Tuning a minibinder against a DUF3293 protein

The starting design is a 71-residue helical minibinder, set against a DUF3293 domain-containing protein from Oxalobacteraceae.

Target sequence: MKALTISFTDYAELTAQQRAVCRATMFTVHAPRRLRLQAGVRNSDLTQLLRTHNAITAVVVTAYNPAGQKLPATKNKARHAALAVAIKRLKLAALPAEREGCNDASDEAYLVLNISGAQAEGLLTEFDQHALLWCNQSSAPELMLHPLMRLQGR

Starting binder: SLTGDILAALSYLLTKLGQLAGMVAAGIDVREAKKQMRKIIKLYDKIVKMLPKSMRPEARRKAAPYKAVVS

Folding the sequences together gives this model.
Amino acid sequence: MKALTISFTDYAELTAQQRAVCRATMFTVHAPRRLRLQAGVRNSDLTQLLRTHNAITAVVVTAYNPAGQKLPATKNKARHAALAVAIKRLKLAALPAEREGCNDASDEAYLVLNISGAQAEGLLTEFDQHALLWCNQSSAPELMLHPLMRLQGR
Amino acid sequence: SLTGDILAALSYLLTKLGQLAGMVAAGIDVREAKKQMRKIIKLYDKIVKMLPKSMRPEARRKAAPYKAVVS
Repeated sequence: MKALTISFTDYAELTAQQRAVCRATMFTVHAPRRLRLQAGVRNSDLTQLLRTHNAITAVVVTAYNPAGQKLPATKNKARHAALAVAIKRLKLAALPAEREGCNDASDEAYLVLNISGAQAEGLLTEFDQHALLWCNQSSAPELMLHPLMRLQGR
Repeated sequence: SLTGDILAALSYLLTKLGQLAGMVAAGIDVREAKKQMRKIIKLYDKIVKMLPKSMRPEARRKAAPYKAVVS
């Protein structure tokens, strides 16, 4: 018997401050050198990486700390493993990545290659994340928000 | 669109309710599952009020089975 995951009802009243923190978040992709990515900031190395992998789109997504609720390391590691399984079910390739915080702590993540918008939203909602980083070859990365977060922003 | 975002949020909440109702039916963590369902139903009803009035009855109909589970 498994304990329930954290419910998304805790997201319903996020502040503008919390949204700004999401926009400022740094992501690192290990492929094979480190690429540092941020929403709204063009990165030609990302464009080259995507071309090398014949990828039109990609996302950086983590399963750590659903709904912003800090979990023990063992539970976050298990969630990261579950994310890997979900990506395999989609038959998509992935590269190791991380979502960086204010401290030295970072959340394990994946850069998922050639993912559609619908598939990306699926991962976002399955793992109860506020946002993921949406990447393509032609523009700066963008923040893709959870449906509940998009609604609050209106 | 605003209506599109409302419908996406409601659809997500219905998916979560379905998962929790499945746990209740299976006898898994029933008390906690129902507690979570009540929280989600409360949020669902709040968001339904953001829809155009003509769309609200159908949205309420979709949640009715889950309200029965927790009643």

The binder's first helix makes most of the contacts. Its Asp5 forms salt bridges with target Arg150 and Arg154, and its Ala8 and Ala9 rest on target Pro147. Binder Tyr12 lies against the target's Phe8, Thr125, His146 and Leu148 and hydrogen-bonds to Asp128, which also pairs with binder Lys16. The second helix brings Glu32 to target Leu4, Ile40 to target Thr9 and Ile47 to target Leu151.

Structures and outcomes alike are computed by a prediction model, not measured. Each round mutates the running best, which is replaced only when a variant beats it.

If Tyr12Arg/Leu13Arg/Lys46Asp were the only difference from the starting design, would predicted binding stay the same? No, it would fall sharply, and the model cannot place the binder with confidence. Binder Tyr12 loses its ring and hydroxyl, while Leu13, which grazed target Leu148, also becomes charged. Two arginines probably suit this largely nonpolar patch poorly. Binder Lys46 had no steady contact to lose.

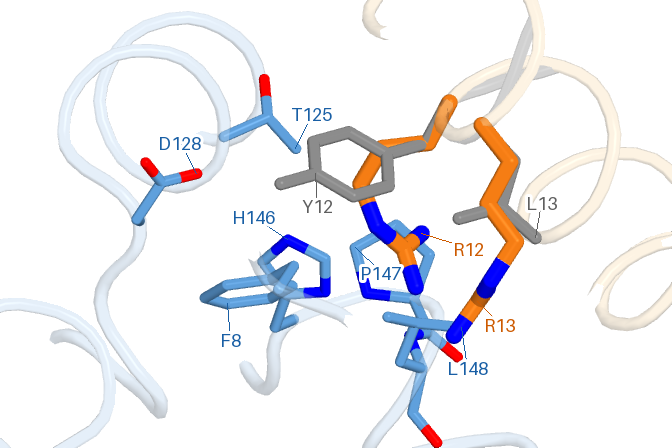
Tyr12Arg/Leu13Arg laid onto the earlier pose near target Phe8, Asp128 and Leu148, with old side chains gray, new ones orange and target residues blue. In every panel, a dashed line is a polar contact in that particular model; the description keeps to bonds found in a majority of the models.

How would Asp29Thr/Glu32Gln/Ile40Val change the modelled interaction? It would weaken it greatly, leaving no reliable pose. The binder loses two negative charges near the target's N-terminus, at Asp29 in the loop and Glu32 beside target Leu4, and shortens the side chain that met target Thr9. These are mild substitutions, and the old contacts don't explain so large a drop.

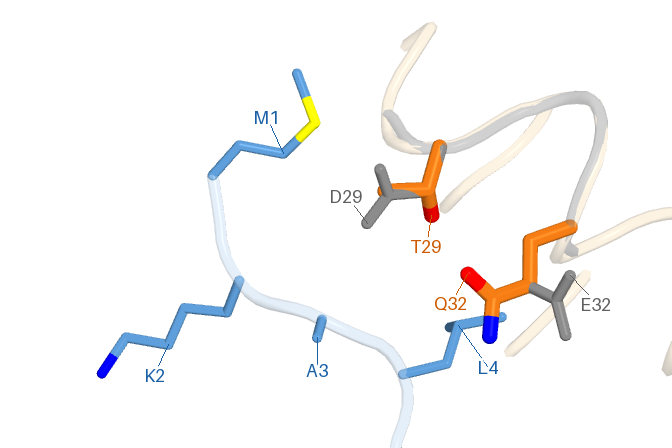
Asp29Thr/Glu32Gln laid onto the earlier pose, beside target Met1, Lys2, Ala3 and Leu4.

Could Glu32Pro/Met50Lys boost binding? Yes, binding is predicted to improve, and this becomes the running best. Binder position 32 gives up its contact with target Leu4, while position 50 goes from brushing target Leu151 to brushing Arg154. Lysine may suit an exposed edge better than methionine, but such faint contacts leave the gain unexplained.

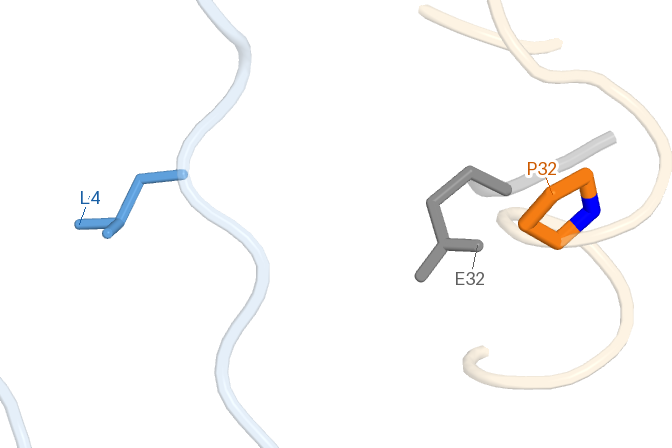
Glu32Pro, shown with target Leu4.

Does Asp5Phe/Tyr12Phe/Lys50Glu loosen the binder's predicted hold? Yes, severely, and no dependable pose remains. Phenylalanine can replace neither binder Asp5's salt bridges to target Arg150 and Arg154 nor binder Tyr12's hydrogen bond to target Asp128. Losing both polar anchors at once is a plausible cause, though the charge reversal at binder position 50 may contribute.

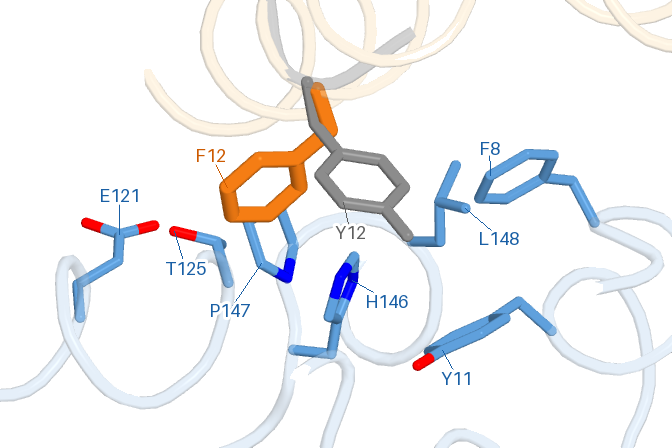
Tyr12Phe laid onto the earlier pose, among target Phe8, Thr125, His146 and Leu148.

With Tyr12Asp/Ile47Phe as the only difference from the running best, would computed binding hold steady? No, it would drop steeply, with the binder's placement left uncertain. Aspartate removes binder Tyr12's broad packing surface and brings a negative charge toward target Asp128, which probably repels it. The ring at binder position 47 may also be too bulky for isoleucine's place against target Leu151.

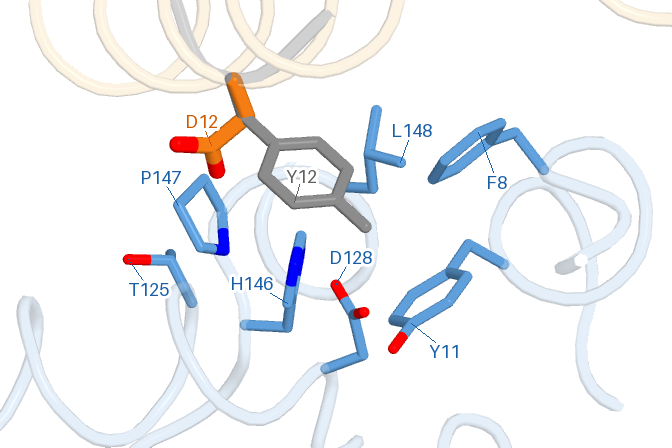
Tyr12Asp laid onto the earlier pose, near target Phe8, His146 and Asp128.

What would Leu2Phe/Leu43Val do to the predicted interaction? It likely wouldn't change it, so the running best stays. At binder position 2, a light touch on target Leu151 and Arg154 becomes packing against Arg154. Position 43 trades glancing contacts with target Phe8 and Leu148 for packing on Thr9. Both sites seem to accept another hydrophobic shape, unless the two effects cancel.

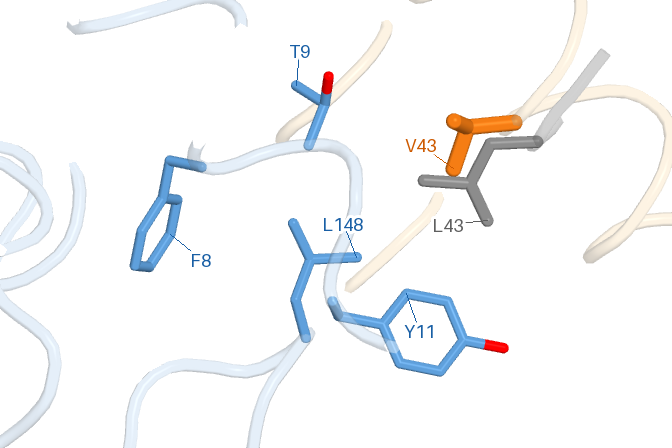
Leu43Val, with target Phe8, Thr9, Tyr11 and Leu148.

Could Leu2Ile/Ile6Leu/Gln36Glu raise the predicted affinity? No, it likely lowers it. Binder position 6 still rests on target Leu151, but position 2 now only skims Arg154. Binder Gln36 had brushed the target from Thr5 to Phe8, and glutamate keeps just a faint contact with Ser7. The interface thins a little, with no one mutation clearly responsible.

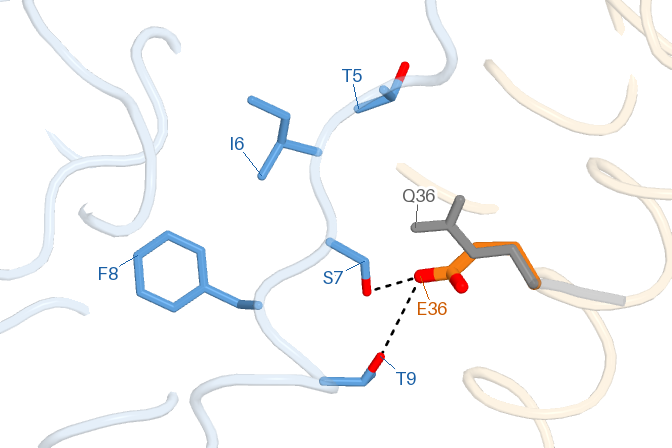
Gln36Glu beside the target stretch from Thr5 to Thr9.

Is Ile47Met/Lys50Met expected to reduce the binder's hold? Yes, the hold is reduced. Binder Met47 reaches target Leu148 as well as Leu151, and the restored Met50 grazes Leu151 and Arg154, but binder Ala9 loses its packing on Leu151. The longer side chain at 47 may nudge the first helix aside, or removing the lysine may undo an earlier gain.

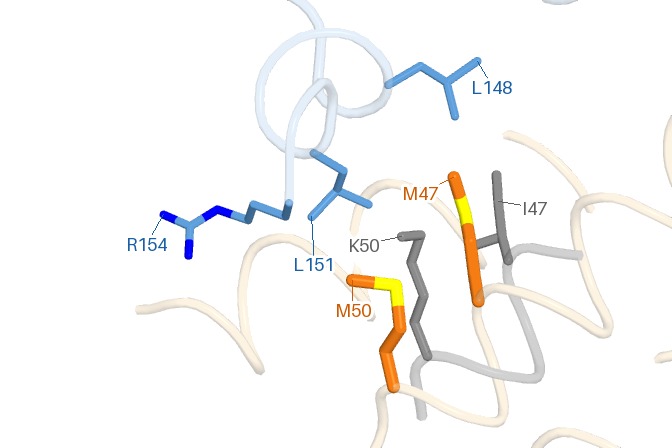
Ile47Met/Lys50Met, with target Leu148, Leu151 and Arg154.

If Leu13Gly/Lys16Ala were the only change, would predicted binding be unaffected? No, it would decrease drastically, and the model finds no convincing pose. In the running best, binder Leu13 sits against target Leu148, while binder Lys16 lies on target Phe8 and pairs with Asp128. The mutations strip away both side chains, and glycine probably destabilizes the first helix too.

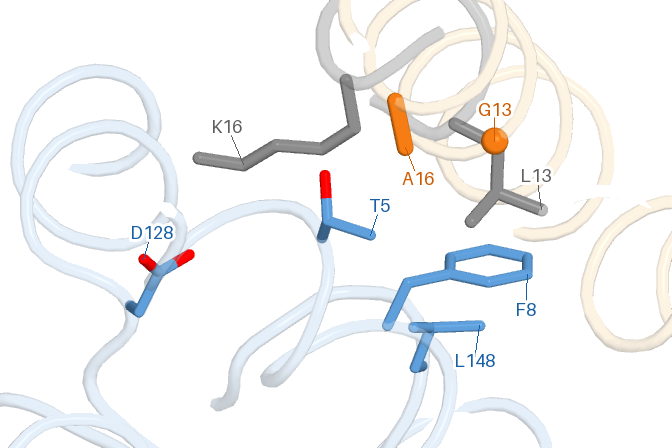
Leu13Gly/Lys16Ala, with target Phe8, Asp128 and Leu148.

How would Ala8Met/Ala9Leu/Ile47Asp alter the computed interaction? It would weaken it heavily, with no trustworthy placement. The binder's two alanines lie against target Pro147, and Ala9 also meets Leu151, so larger side chains may hold the helix off the surface. Aspartate at binder position 47 meanwhile puts a charge where isoleucine covered the nonpolar target Leu151.

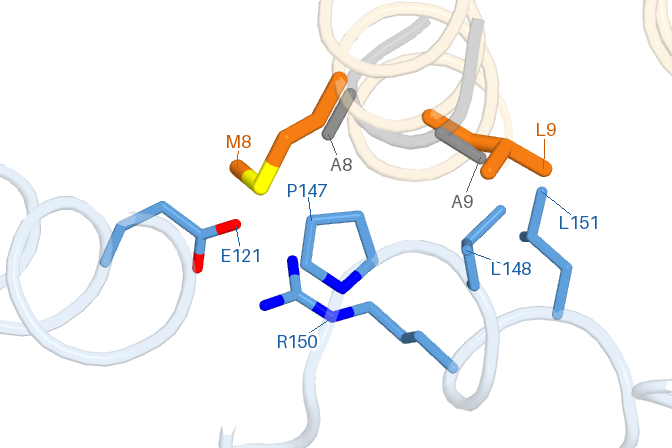
Ala8Met/Ala9Leu, near target Pro147, Leu148, Arg150 and Leu151.

Might Ala9Glu/Tyr12Gln/Leu13Ile strengthen binding? No, a large loss is predicted, and the pose becomes uncertain. Binder position 9 now offers a carboxylate to the nonpolar target Pro147 and Leu151. Glutamine at binder position 12 can form hydrogen bonds but lacks tyrosine's flat packing face, and Ile13 changes the shape presented to target Leu148. Any of these could spoil the fit.

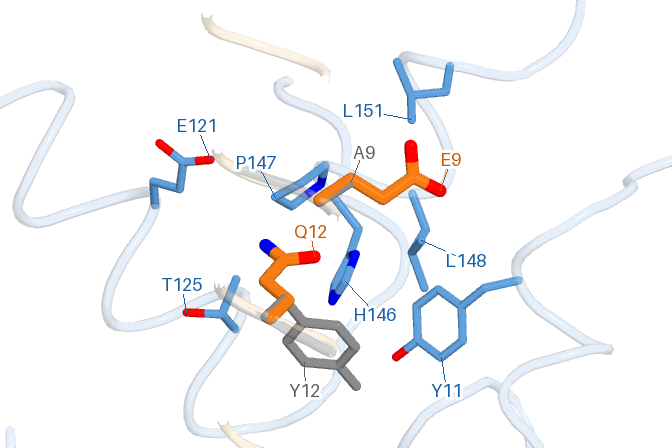
Ala9Glu/Tyr12Gln laid onto the earlier pose, near target Thr125, His146, Pro147 and Leu151.

Does Leu2Glu/Ala9Val/Lys16Phe weaken the modelled grip? Yes, by a wide margin, and the model again settles on no clear pose. Binder Phe16 cannot form lysine's salt bridge to target Asp128, and even valine may crowd Ala9's spot against target Pro147 and Leu151. Glutamate at binder position 2 could in principle pair with target Arg154, but any benefit is outweighed.

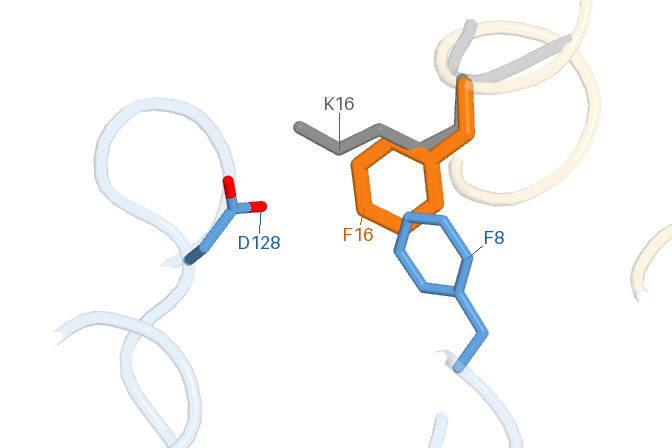
Lys16Phe laid onto the earlier pose, beside target Phe8 and Asp128.

Would predicted binding remain the same with only Asp5Arg/Ala8Ser changed? No, it would decrease. Binder Arg5 still packs against target Arg150 and hydrogen-bonds to its backbone, but the salt bridges to Arg150 and Arg154 are gone. Binder Ser8 only skims target Pro147 and Glu121. Although binder Leu43 picks up target Ala12, that seems poor compensation for lost charge pairing and looser packing.

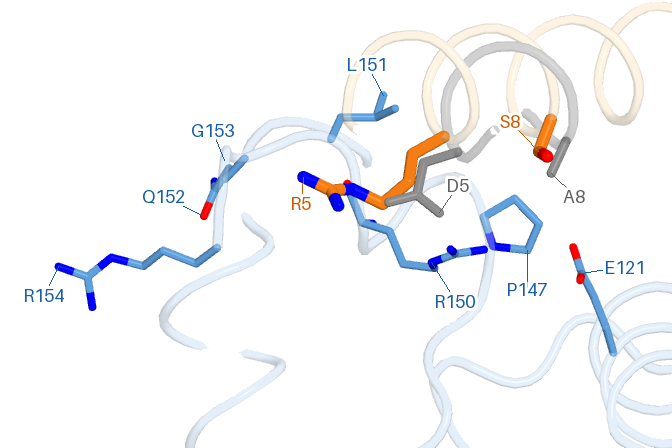
Asp5Arg/Ala8Ser, with target Glu121, Pro147, Arg150 and Arg154.

How would Met23Leu/Lys50Glu affect the predicted interaction? It would weaken it. Binder position 23 shifts its faint contact from target Ala3 to Lys2, and binder Leu43 gains packing on target Tyr11. Glu50 might seem a natural partner for target Arg154, yet it forms no salt bridge and merely brushes Leu151. These small shifts don't account for the loss.

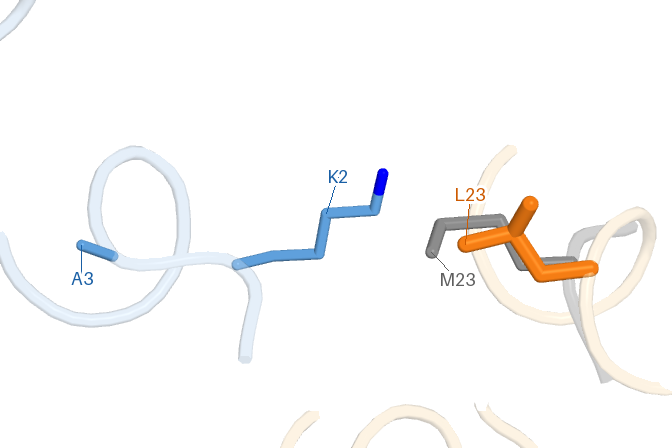
Met23Leu, beside target Lys2 and Ala3.

Could Tyr12Phe/Ile47Val improve binding? No, it is predicted to reduce it. Binder Phe12 keeps tyrosine's packing on target Phe8, Thr125, His146 and Leu148 but has no hydroxyl for Asp128. Binder Val47 still meets target Leu151, and Leu43 gains target Phe8. The missing hydrogen bond is the likeliest cost, though the smaller valine may share the blame. Since the pose survives here, Tyr12Phe alone probably doesn't explain the earlier collapse with Asp5Phe and Lys50Glu.

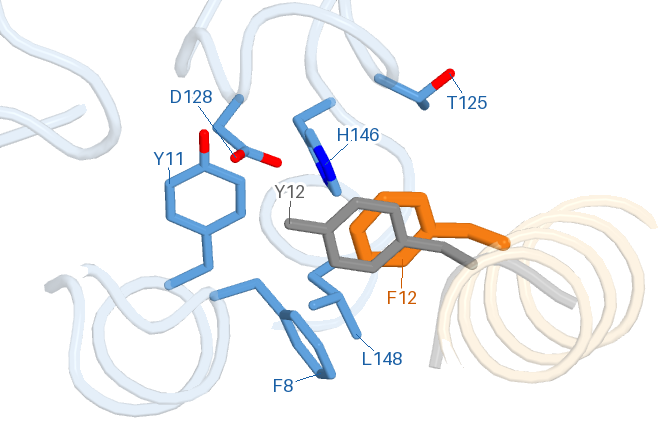
Tyr12Phe, with target Phe8, Thr125, Asp128, His146 and Leu148.

Would Leu2Arg/Ala8Phe/Asp29Asn loosen the predicted hold? Yes, greatly, leaving the binder without a credible pose. Phenylalanine probably overfills binder Ala8's space against target Pro147, and Arg2 brings a positive charge close to target Arg154. Binder Asp29, which only grazed target Ala3, loses its charge as well.

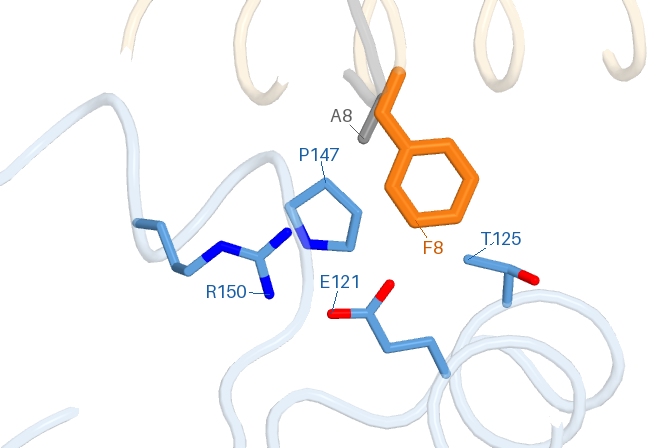
Ala8Phe, near target Glu121, Thr125, Pro147 and Arg150.

If Ile6Val/Pro32Glu were the only difference from the running best, would computed binding stay level? No, it would increase, making this the new running best. Binder Val6 touches target Leu151 more lightly than isoleucine did. Position 32 returns to glutamate and packs on target Met1, where proline had no steady contact. That contact or a more regular helix may help. The result also hints that Met50Lys, which is retained, drove the earlier gain.

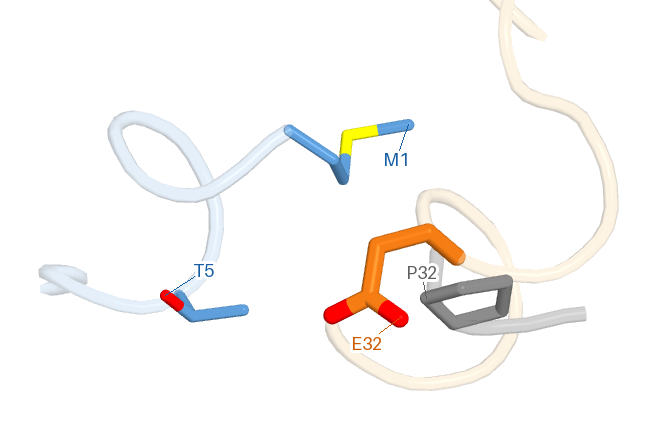
Pro32Glu, with target Met1 and Thr5.

What would Tyr12Phe/Lys16Arg/Leu20Ile do to the modelled interaction? It would weaken it. Binder Arg16 preserves the salt bridge to target Asp128 and adds a hydrogen bond to the backbone of Thr125. However, binder Phe12 again keeps its packing without bonding to Asp128, and Ile20 lets go of target Leu4, which leucine had packed against. Those two losses appear to outweigh the new bond.

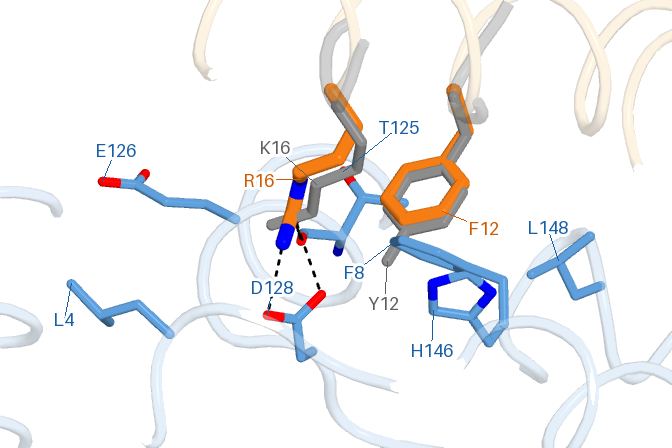
Tyr12Phe/Lys16Arg, near target Phe8, Thr125, Asp128 and His146.

Could Ser11Lys/Arg31Lys/Gln36Glu boost binding? Yes, the prediction improves, and this variant takes over as the running best. Binder Glu36 keeps glutamine's packing on target Leu4 and adds a hydrogen bond to Ser7, despite lying near the like-charged Asp10. Binder Leu13 gains packing on target Leu148, and Met23 on target Ala3. Neither new lysine steadily touches the target, so any help from them is presumably indirect. Gln36Glu also appeared in a losing variant, so its value may depend on its company.

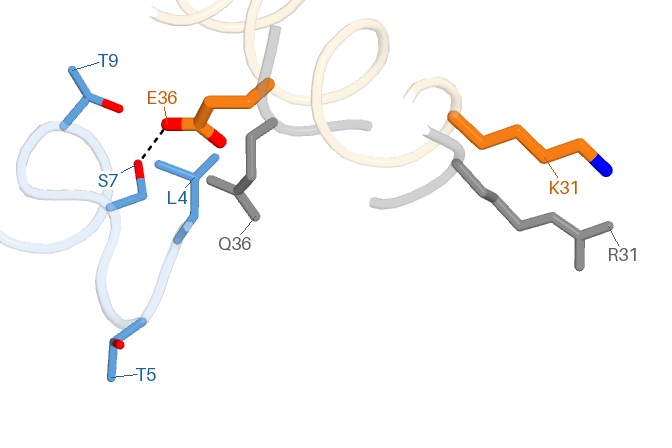
Arg31Lys/Gln36Glu, with target Leu4, Thr5, Ser7 and Thr9.

That variant is the best overall, with a confidently modelled interface and far better predicted binding than the start. It carries Ile6Val/Ser11Lys/Arg31Lys/Gln36Glu/Met50Lys.

Final binder: SLTGDVLAALKYLLTKLGQLAGMVAAGIDVKEAKKEMRKIIKLYDKIVKKLPKSMRPEARRKAAPYKAVVS

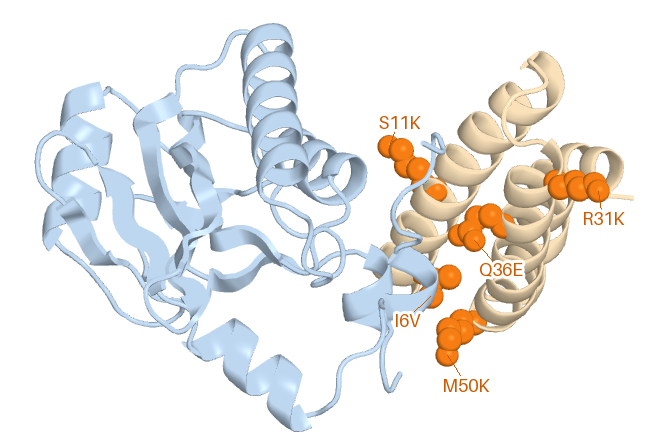
The final complex, with the target pale blue, the binder pale orange and side chains that differ from the start as orange spheres.

So what does this target want? No mutation was tested alone, so the lessons are inferences, but the predictions favor a first helix that fits closely and pairs its charges. Binder position 12 is best served by tyrosine, with its ring against target Phe8, Thr125, His146 and Leu148 and its hydroxyl on Asp128. A positive side chain at binder position 16 pairs with that same aspartate, and Asp5 answers target Arg150 and Arg154. Alanines at binder positions 8 and 9 suit the close approach to target Pro147.

Around this core, the favored binder sets Leu13 against target Leu148, Ile47 against Leu151, and Leu20 and Met23 against Leu4. Polar contacts finish the edges: binder Glu36 bonds to target Ser7, Lys39 pairs with target Asp10, and Asp29 and Lys50 bond to the backbones of target Ala3 and Arg154, respectively. Binder positions 2 and 43 appear to allow some hydrophobic variety.

The predictions argue against adding bulk at binder positions 8 and 9, putting charges on the nonpolar contacts at 9, 13 and 47, removing the charge partners at 5 and 16, and replacing Tyr12, even with phenylalanine.